User: The target is proteasome assembly chaperone 3 from Mucorineae.

Target sequence: MENNEFPVKNKQIAINIDGIKTEISLQSFSDKIFIVVTQYGKIGSLIHTSLDAAPHRIGTLDTFPTTTQFLMGDSNGPQSDMYILYATSILQAIVAMNPHETRPLLLGIALRSIDDLAKRKKIFQQVTDLIMSNPVCQYITAILLT

Starting minibinder sequence: SREEIFRRMERIADIAGDIERYADLFFELMEYLEERQGKSRIEDFDPDLVDEFLDEEEERARRR

Modelled complex:
């Protein structure tokens, strides 16, 4: 009843990364996982990422083939490679934490344009760490502790 | 092309072997491309340079 029937459907996180206010929204739906990462208070680009094959039940650290599509925004924009990295890394991390997860990820993402590659990497690491520390199915994390 | 870039991201994941290495390898590739092309945009990727980098990384992974 408790963790299995009462999943965390919404979580909002706001942090500053190198002086840039970064907002993260995590929403769990029956048919998809919806995450927003924004540094402008807007959704920005909308990216859909899905698993290419049936879930693998072996090894939680393996990478999984995914298919990524831009539903909104410029797929040839200056940050589209970073946005693909976010979407694929986030979905793969969720599936690694919960191998029964089969839902696609819908990612809304709007990052400030930063030329410094080291700073872009730092932001990516901090954002993904926050998302992985707060999975959209937190009741699954509690089960894994047993 | 866009399709080619997606295939390269998948190859990065395959070579990396795990999620943490996947992002590290992506950023190493980006550094490699920035040094060689002076560019940071996805549409400006030279697929031959991407392949050269990934071929070397795949060989290094085999030796370990």
């Amino acid at each position: 009843m408790e963790n299995n029937e009462f999943p965390v459907k919404n979580k909002q996180i706001a942090i500053n990364i190198d002086g840039i206010k970064t907002e993260i929204s995590l929403q769990s739906f029956s048919d998809k996982i919806f995450i927003v990462v924004t540094q402008y208070g807007k959704i920005g680009s909308l990216i859909h990422t899905s698993l290419d094959a049936a879930p693998h039940r072996i090894g939680t650290l393996d990478t999984f083939p995914t298919t990524t599509q831009f539903l909104m925004g410029d797929s040839n924009g200056p940050q589209s490679d970073m946005y693909i990295l976010y979407a694929t890394s986030i979905l793969q991390a969720i599936v690694a934490m919960n191998p029964h997860e089969t839902r696609p990820l819908l990612l809304g993402i709007a990052l400030r344009s930063i030329d410094d590659l080291a700073k872009r990497k730092k932001i990516f690491q901090q954002v993904t760490d926050l998302i992985m520390s707060n999975p959209v199915c937190q009741y699954i994390t509690a089960i894994l502790l047993t | 092309s866009r399709e080619e870039i997606f295939r390269r991201m998948e190859r990065i994941a395959d070579i990396a072997g795990d999620i943490e290495r996947y992002a590290d390898l992506f950023f190493e590739l980006m550094e490699y491309l920035e040094e060689r092309q002076g560019k940071s945009r996805i549409e400006d990727f030279d697929p031959d340079l991407v392949d050269e980098f990934l071929d070397e990384e795949e060989e290094r992974a085999r030796r370990r």

All structures and binding effects discussed here are computed predictions rather than measurements.

What does F6L/D24S/F26R/E31I do to the binder?

Reply: F6 sits in helix 1 and the other three in helix 2. Their contacts are unknown, since the starting design cannot be placed reliably on the target. The mutant ranks worse. Its placement is also uncertain, so no contact explains the drop, and the start remains the working design.

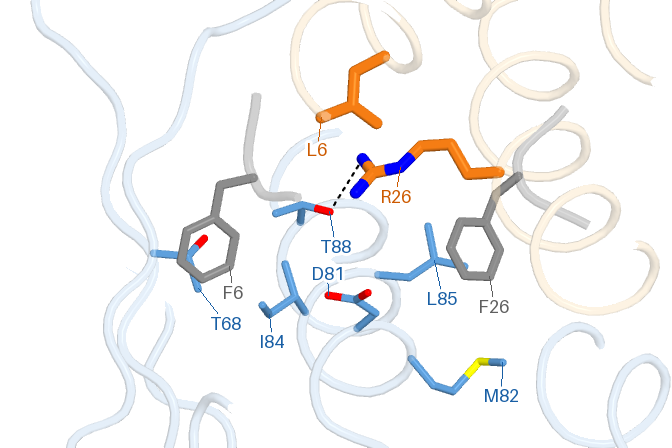
Binder substitutions F26R and F6L, old side chains gray and new ones orange, with target residues including T68, D81, I84 and L85 in blue. The close-ups each come from a single predicted structure, whose polar contacts are dashed; a bond that most other predictions lack is treated as absent in the text.

User: What about F26V alone?

Reply: This trades the aromatic ring in helix 2, whose partners are undefined, for a small branched side chain. Predicted binding is weaker. There is still no dependable binding mode to show why.

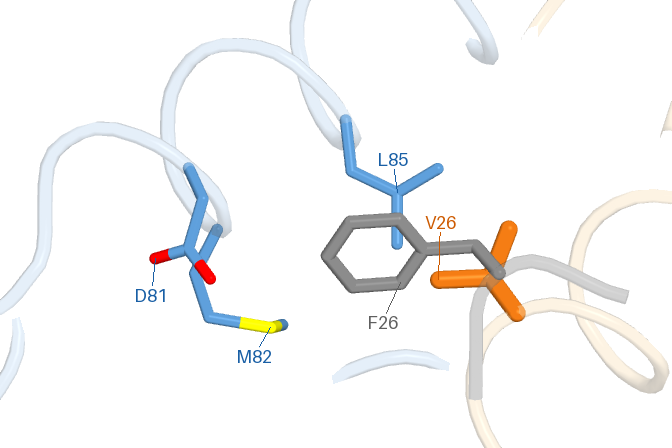
F26V with target D81, M82 and L85.

User: And E10Q?

Reply: E10, in helix 1 and without assignable contacts, becomes a neutral amide of similar size. This mutant far outperforms the start in silico and becomes the working design. The binder now takes a defined position, with Q10 hydrogen bonding to the backbone of target T66. Glutamine can donate a hydrogen bond where charged glutamate cannot, which probably suits this exposed target strand.

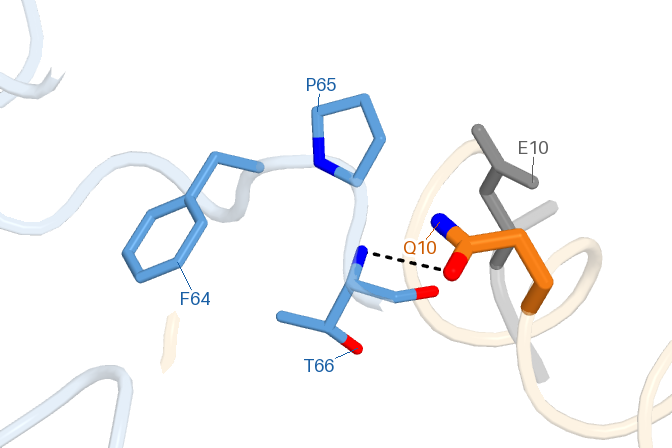
E10Q with target F64, P65 and T66.

User: How does R2Y/I5T/F26Y/F27Q fare?

Reply: In helix 1, R2 touches target N76, and I5 touches target D81 and I84. In helix 2, F26 rests on target D81, M82 and L85, while F27 nestles among target M82, L85, L117, R120, K121 and F124. Predicted affinity is far lower, and the binder loses its defined position. Putting polar glutamine in the largely hydrophobic site of F27 is a plausible cause, though it is not tested separately.

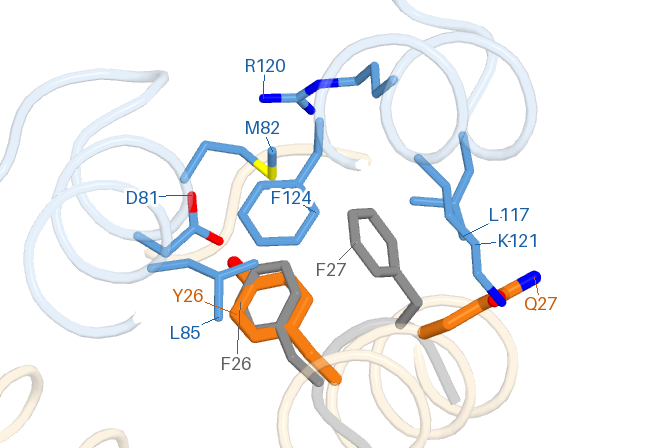
F27Q and F26Y overlaid on the earlier pose, with target M82, L85, L117 and F124.

User: What happens with F26R by itself?

Reply: The binder ring lying against target D81, M82 and L85 gives way to a flexible, charged side chain. The mutant ranks far worse, with no reliable placement. Although target D81 offers an opposite charge, the neighboring methionine and leucine apparently favor a nonpolar partner.

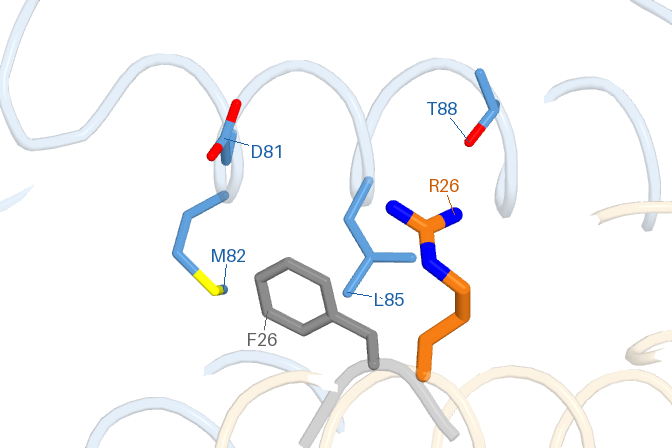
F26R with target D81, M82, L85 and T88.

User: And A13I/I19M/Y22D/D24R?

Reply: The backbone of A13, in helix 1, hydrogen bonds to target T63. In helix 2, I19 shares a backbone hydrogen bond with target L61 and touches target Q92, Y22 contacts target L85 and T88, and D24 grazes target K121. Predicted binding is much weaker. No clear binding mode survives, perhaps because aspartate cannot cover the surface that Y22 does, but any of the four could contribute.

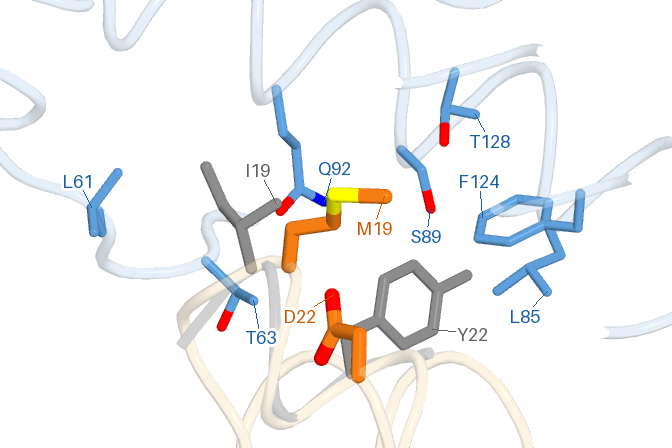
I19M and Y22D overlaid on the earlier pose, with target L61, T63, L85 and Q92.

User: What does R41L do?

Reply: R41 lies in a binder loop, against target P78. The mutant underperforms in silico. L41 only brushes target R120, and binder F6 loses contact with target S75. The longer, polar arginine may be better suited to reaching the target from this loop.

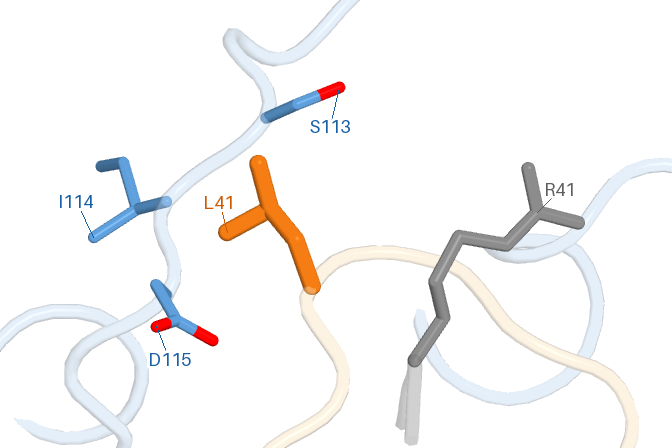
R41L with target S113, I114 and D115, the old binder overlaid on the new pose.

User: How about D18E/F26L/F27Q/E31Y?

Reply: Loop residue D18 skims target L61, D62 and T63. In helix 2, F26 and F27 cover the patch around target M82 and L85, and E31 meets target L117. Predicted affinity is much lower, and the binder's position becomes uncertain. Removing both rings likely leaves that patch poorly covered, though the other substitutions may matter too.

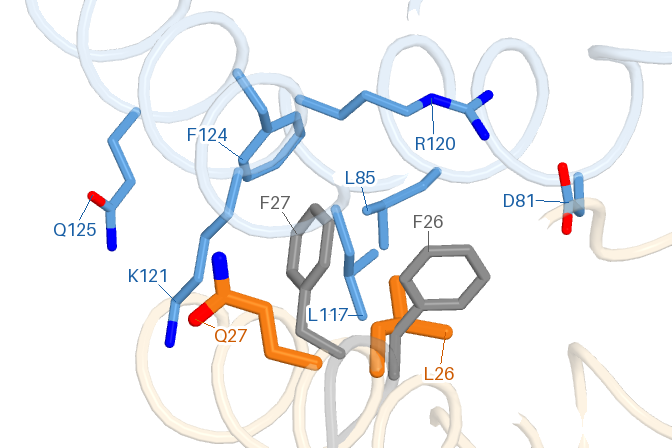
F27Q and F26L overlaid on the earlier pose, with target D81, L85, L117 and F124.

User: And G17M?

Reply: G17, in the loop between helices 1 and 2, forms a backbone-to-backbone hydrogen bond with target T63. This mutant ranks worse. M17 makes only glancing contact with target D62 and T63, the hydrogen bond is gone, and binder I5 and F6 lose some packing. Glycine's flexibility may let the loop approach the target backbone more closely.

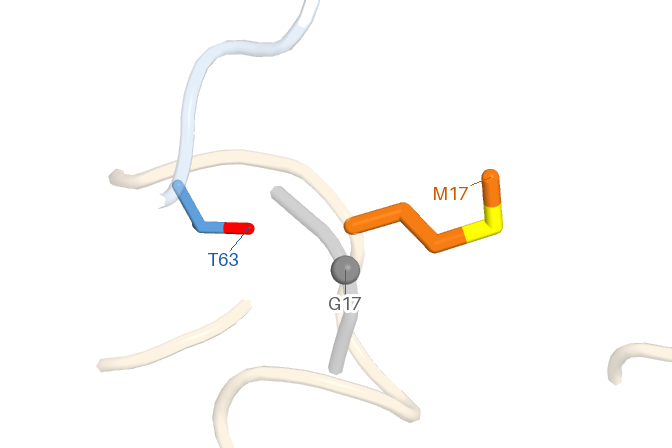
G17M with target T63.

User: What comes of R2Y/F6S/I19Y/M30F?

Reply: In helix 1, R2 touches target N76, and F6 lies against target T68, F70, S75 and I84. In helix 2, I19 contacts target L61 and Q92, and M30 meets target L117. Predicted binding is essentially unchanged, so the working design stays. S6 has no lasting contact, but Y2 takes over target F70, S75 and I84 and hydrogen bonds to the backbone of target T68. Y19 loses the backbone bond to target L61 while reaching target A93 and A96, and F30 keeps target L117. Gains and losses may cancel.

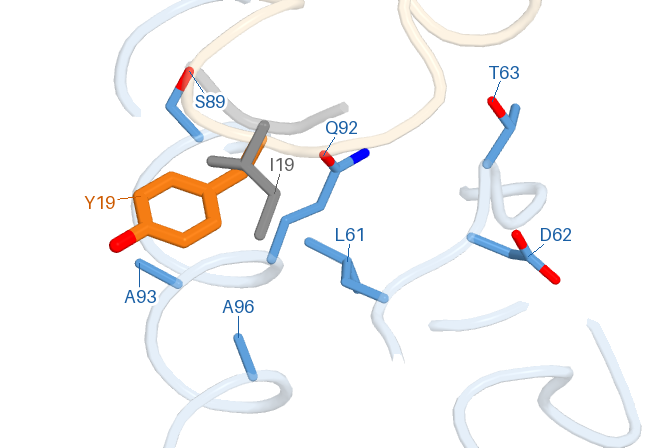
I19Y with target L61, Q92, A93 and A96.

User: And D18E/Y22W/A23F/E43D?

Reply: In helix 2, Y22 contacts target L85 and T88, and A23 faces target F124. In the loops, D18 grazes target L61 through T63, and E43 touches target P78 near the like-charged target D81. The mutant underperforms badly in silico and cannot be placed with confidence. Larger rings at positions 22 and 23 may crowd the interface, although neither is tested alone.

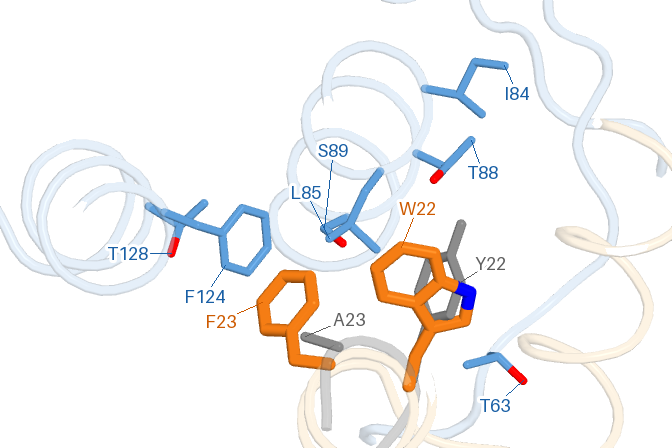
Y22W and A23F overlaid on the earlier pose, with target L85, T88 and F124.

User: What about just Y22I?

Reply: Binder Y22 lies against target L85 and T88 and hydrogen bonds to the latter. With isoleucine, predicted binding is far weaker, and no clear pose emerges. Hydrophobicity alone seems insufficient here, and the site probably favors tyrosine's flat ring together with its hydroxyl.

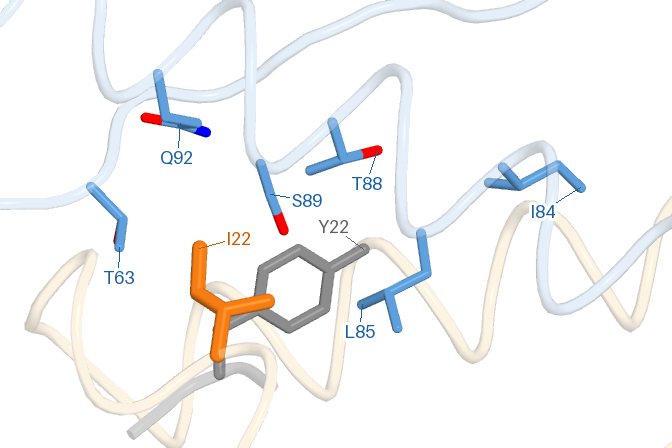
Y22I with target I84, L85, T88 and Q92.

User: How does I19P/L33G/E35R/I42F do?

Reply: I19 contacts target L61 and Q92, while L33 and E35, further along helix 2, have no persistent partners. Loop residue I42 touches target D81. The mutant ranks far better and becomes the working design, adding all four substitutions to E10Q.

P19 sits against target Q92, A93 and A96, and F42 adds a hydrogen bond from its backbone to target D81. Binder Q10 and G17 gain bonds to the backbones of target F64 and D62, respectively, though binder I5 and F6 lose some packing. Proline often suits the start of a helix and may settle the preceding loop, but the credit belongs to the set.

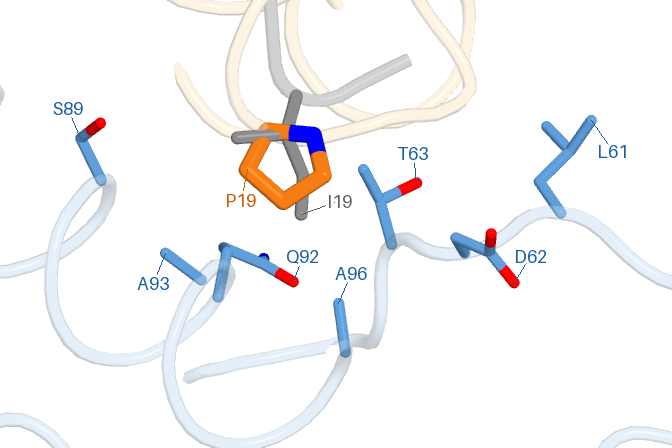
I19P with target L61, Q92, A93 and A96.

User: And R2Q/D14F/F26Y/E34R?

Reply: In helix 1, R2 now hydrogen bonds to target S75, and D14 skims target L61 and T63. In helix 2, F26 rests on target L85, and E34 brushes target L117. Predicted affinity is far lower. Q2 keeps its bond and Y26 gains one to target D81, but F14 and R34 make no lasting contact. Binder Q10 and A13 lose hydrogen bonds to target F64 and T63, so a looser hold on that loop may outweigh the gains.

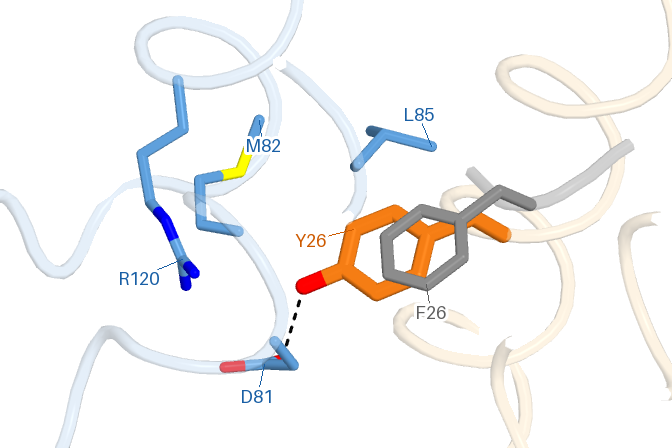
F26Y with target D81, M82, L85 and R120.

User: What does E3Q/M9L/I15R/P19R give?

Reply: In helix 1, E3 and I15 lack stable contacts, and M9 touches target I84 and L85. P19 meets target Q92, A93 and A96. This mutant outperforms the working design in silico and replaces it.

Q3 hydrogen bonds to the backbone of target T66 and T68, R19 retains target Q92 and A96, and L9 and R15 have no steady partners. Binder R2 gains a salt bridge to target D81, while binder Q10 loses target F64 and P65. Another amide along the target strand may help, though its effect is not isolated.

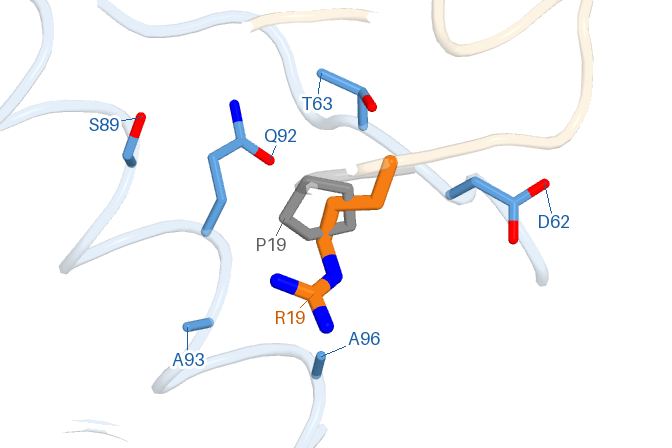
P19R with target Q92, A93 and A96.

User: How about Q10A/D14S/A23Q/F42E?

Reply: Q10 hydrogen bonds to target T66, and D14 now bonds to the backbone of target D62 and T63. A23 touches target F124, and F42 engages target D81. Predicted binding is weaker. A10 and S14 lose those helix 1 hydrogen bonds, Q23 keeps its neighbor, and E42 puts a negative charge beside target D81. Both the lost bonds and charge repulsion could contribute.

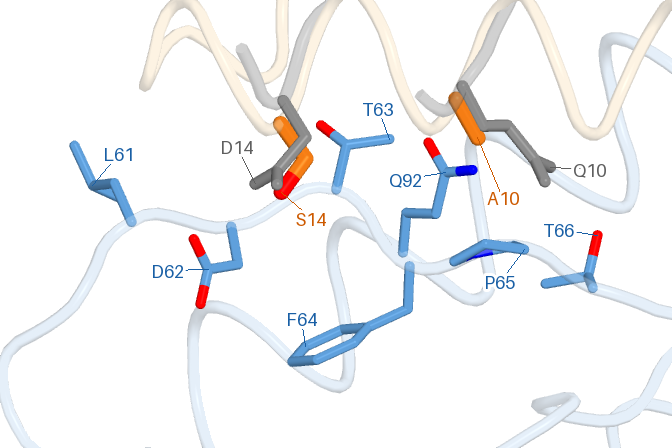
Q10A and D14S with target D62, T63 and T66.

User: And F6D/Q10E/D24N/F26I?

Reply: In helix 1, F6 lies on target D81 and I84, and Q10 bonds to target T66. In helix 2, D24 forms a salt bridge with target K121, and F26 covers target D81, M82 and L85. The mutant ranks far worse. The binder shifts, D6 and E10 disengage, N24 loses the salt bridge, and I26 keeps only target L85. New acids probably suit this surface poorly, consistent with the earlier gain from E10Q, but the four effects cannot be separated.

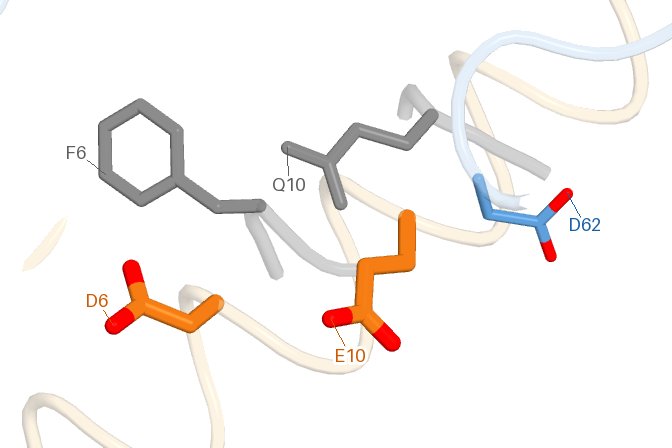
Q10E and F6D with target D62, the old binder overlaid on the new pose.

User: What does F26R do in the current working design?

Reply: It again removes the binder ring from target D81, M82 and L85. Predicted affinity is much lower. R26 hydrogen bonds to the backbone of target D81 and touches target L85 but loses target M82, and binder Q3 and R7 lose bonds to the target strand. A new polar contact apparently cannot replace the ring's fit.

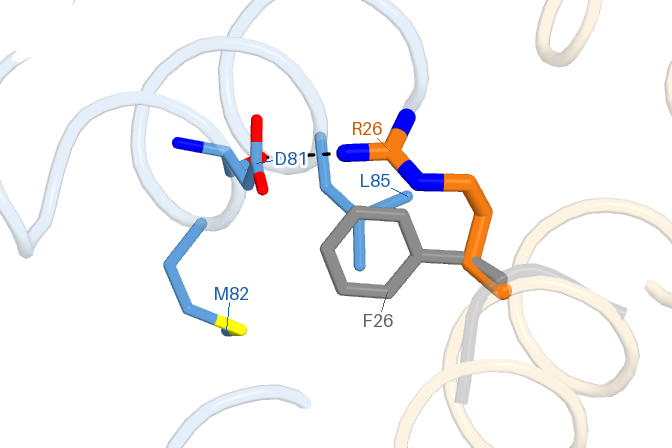
F26R with target D81, M82 and L85.

User: And M30N?

Reply: M30, in helix 2, leans on target L117. The mutant underperforms in silico. N30 still touches that leucine, but binder Q3 and R7 lose hydrogen bonds along target T66 to T68. A short polar side chain is probably a poorer partner for leucine, though the local contact does not explain the distant losses.

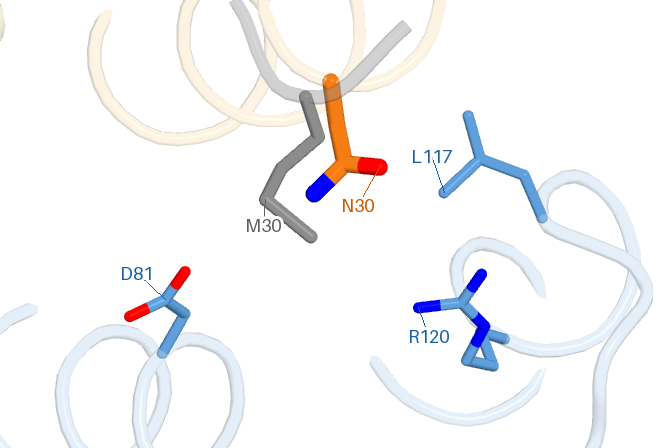
M30N with target D81, L117 and R120.

User: Which design ranks best overall, and what does this target want from a binder?

Reply: The best is the working design carrying E3Q/M9L/Q10's parent substitution E10Q, together with I15R/I19R/L33G/E35R/I42F. It ranks far better than the start and has a confidently predicted interface.

Final sequence: SRQEIFRRLQRIADRAGDRERYADLFFELMEYGERRQGKSRFEDFDPDLVDEFLDEEEERARRR

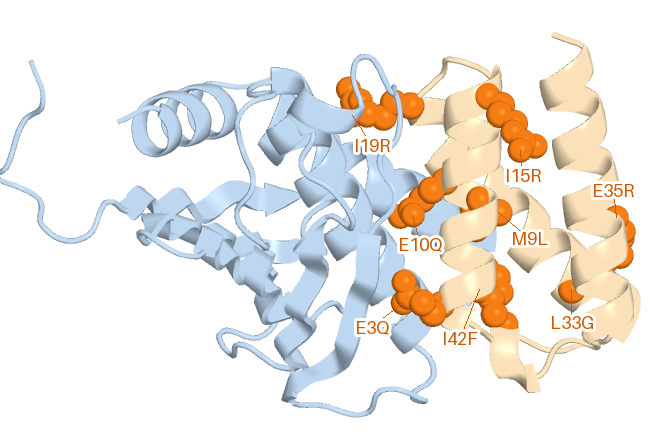
The whole final complex, with the target pale blue, the binder pale orange and side chains that differ from the start as orange spheres.

The predictions favor an aromatic face on binder helix 2. Y22 pairs with target L85 and T88, F26 covers target M82 and L85, and F27 extends toward target L117 and F124. Single substitutions support Y22 and F26, whereas F27 and the small A23 change only in combinations. Position 30 appears to prefer a hydrophobic side chain against target L117.

On helix 1, they favor hydrogen bond donors at Q3, R7 and Q10 facing the target strand from T66 to T68, with the clearest evidence for Q10. Binder D14 bonds to the adjoining target loop, and binder F6 covers target I84. Modelled salt bridges join binder R2, R7, D24 and E34 to target D81, D52, K121 and R120, respectively. In the binder's loops, G17 and R41 are preferred over the replacements tried.

The predictions argue against glutamate at binder position 10, replacing the helix 2 aromatics, and asparagine at position 30. More tentatively, they disfavor bulk at position 23 and added acids beside target D81.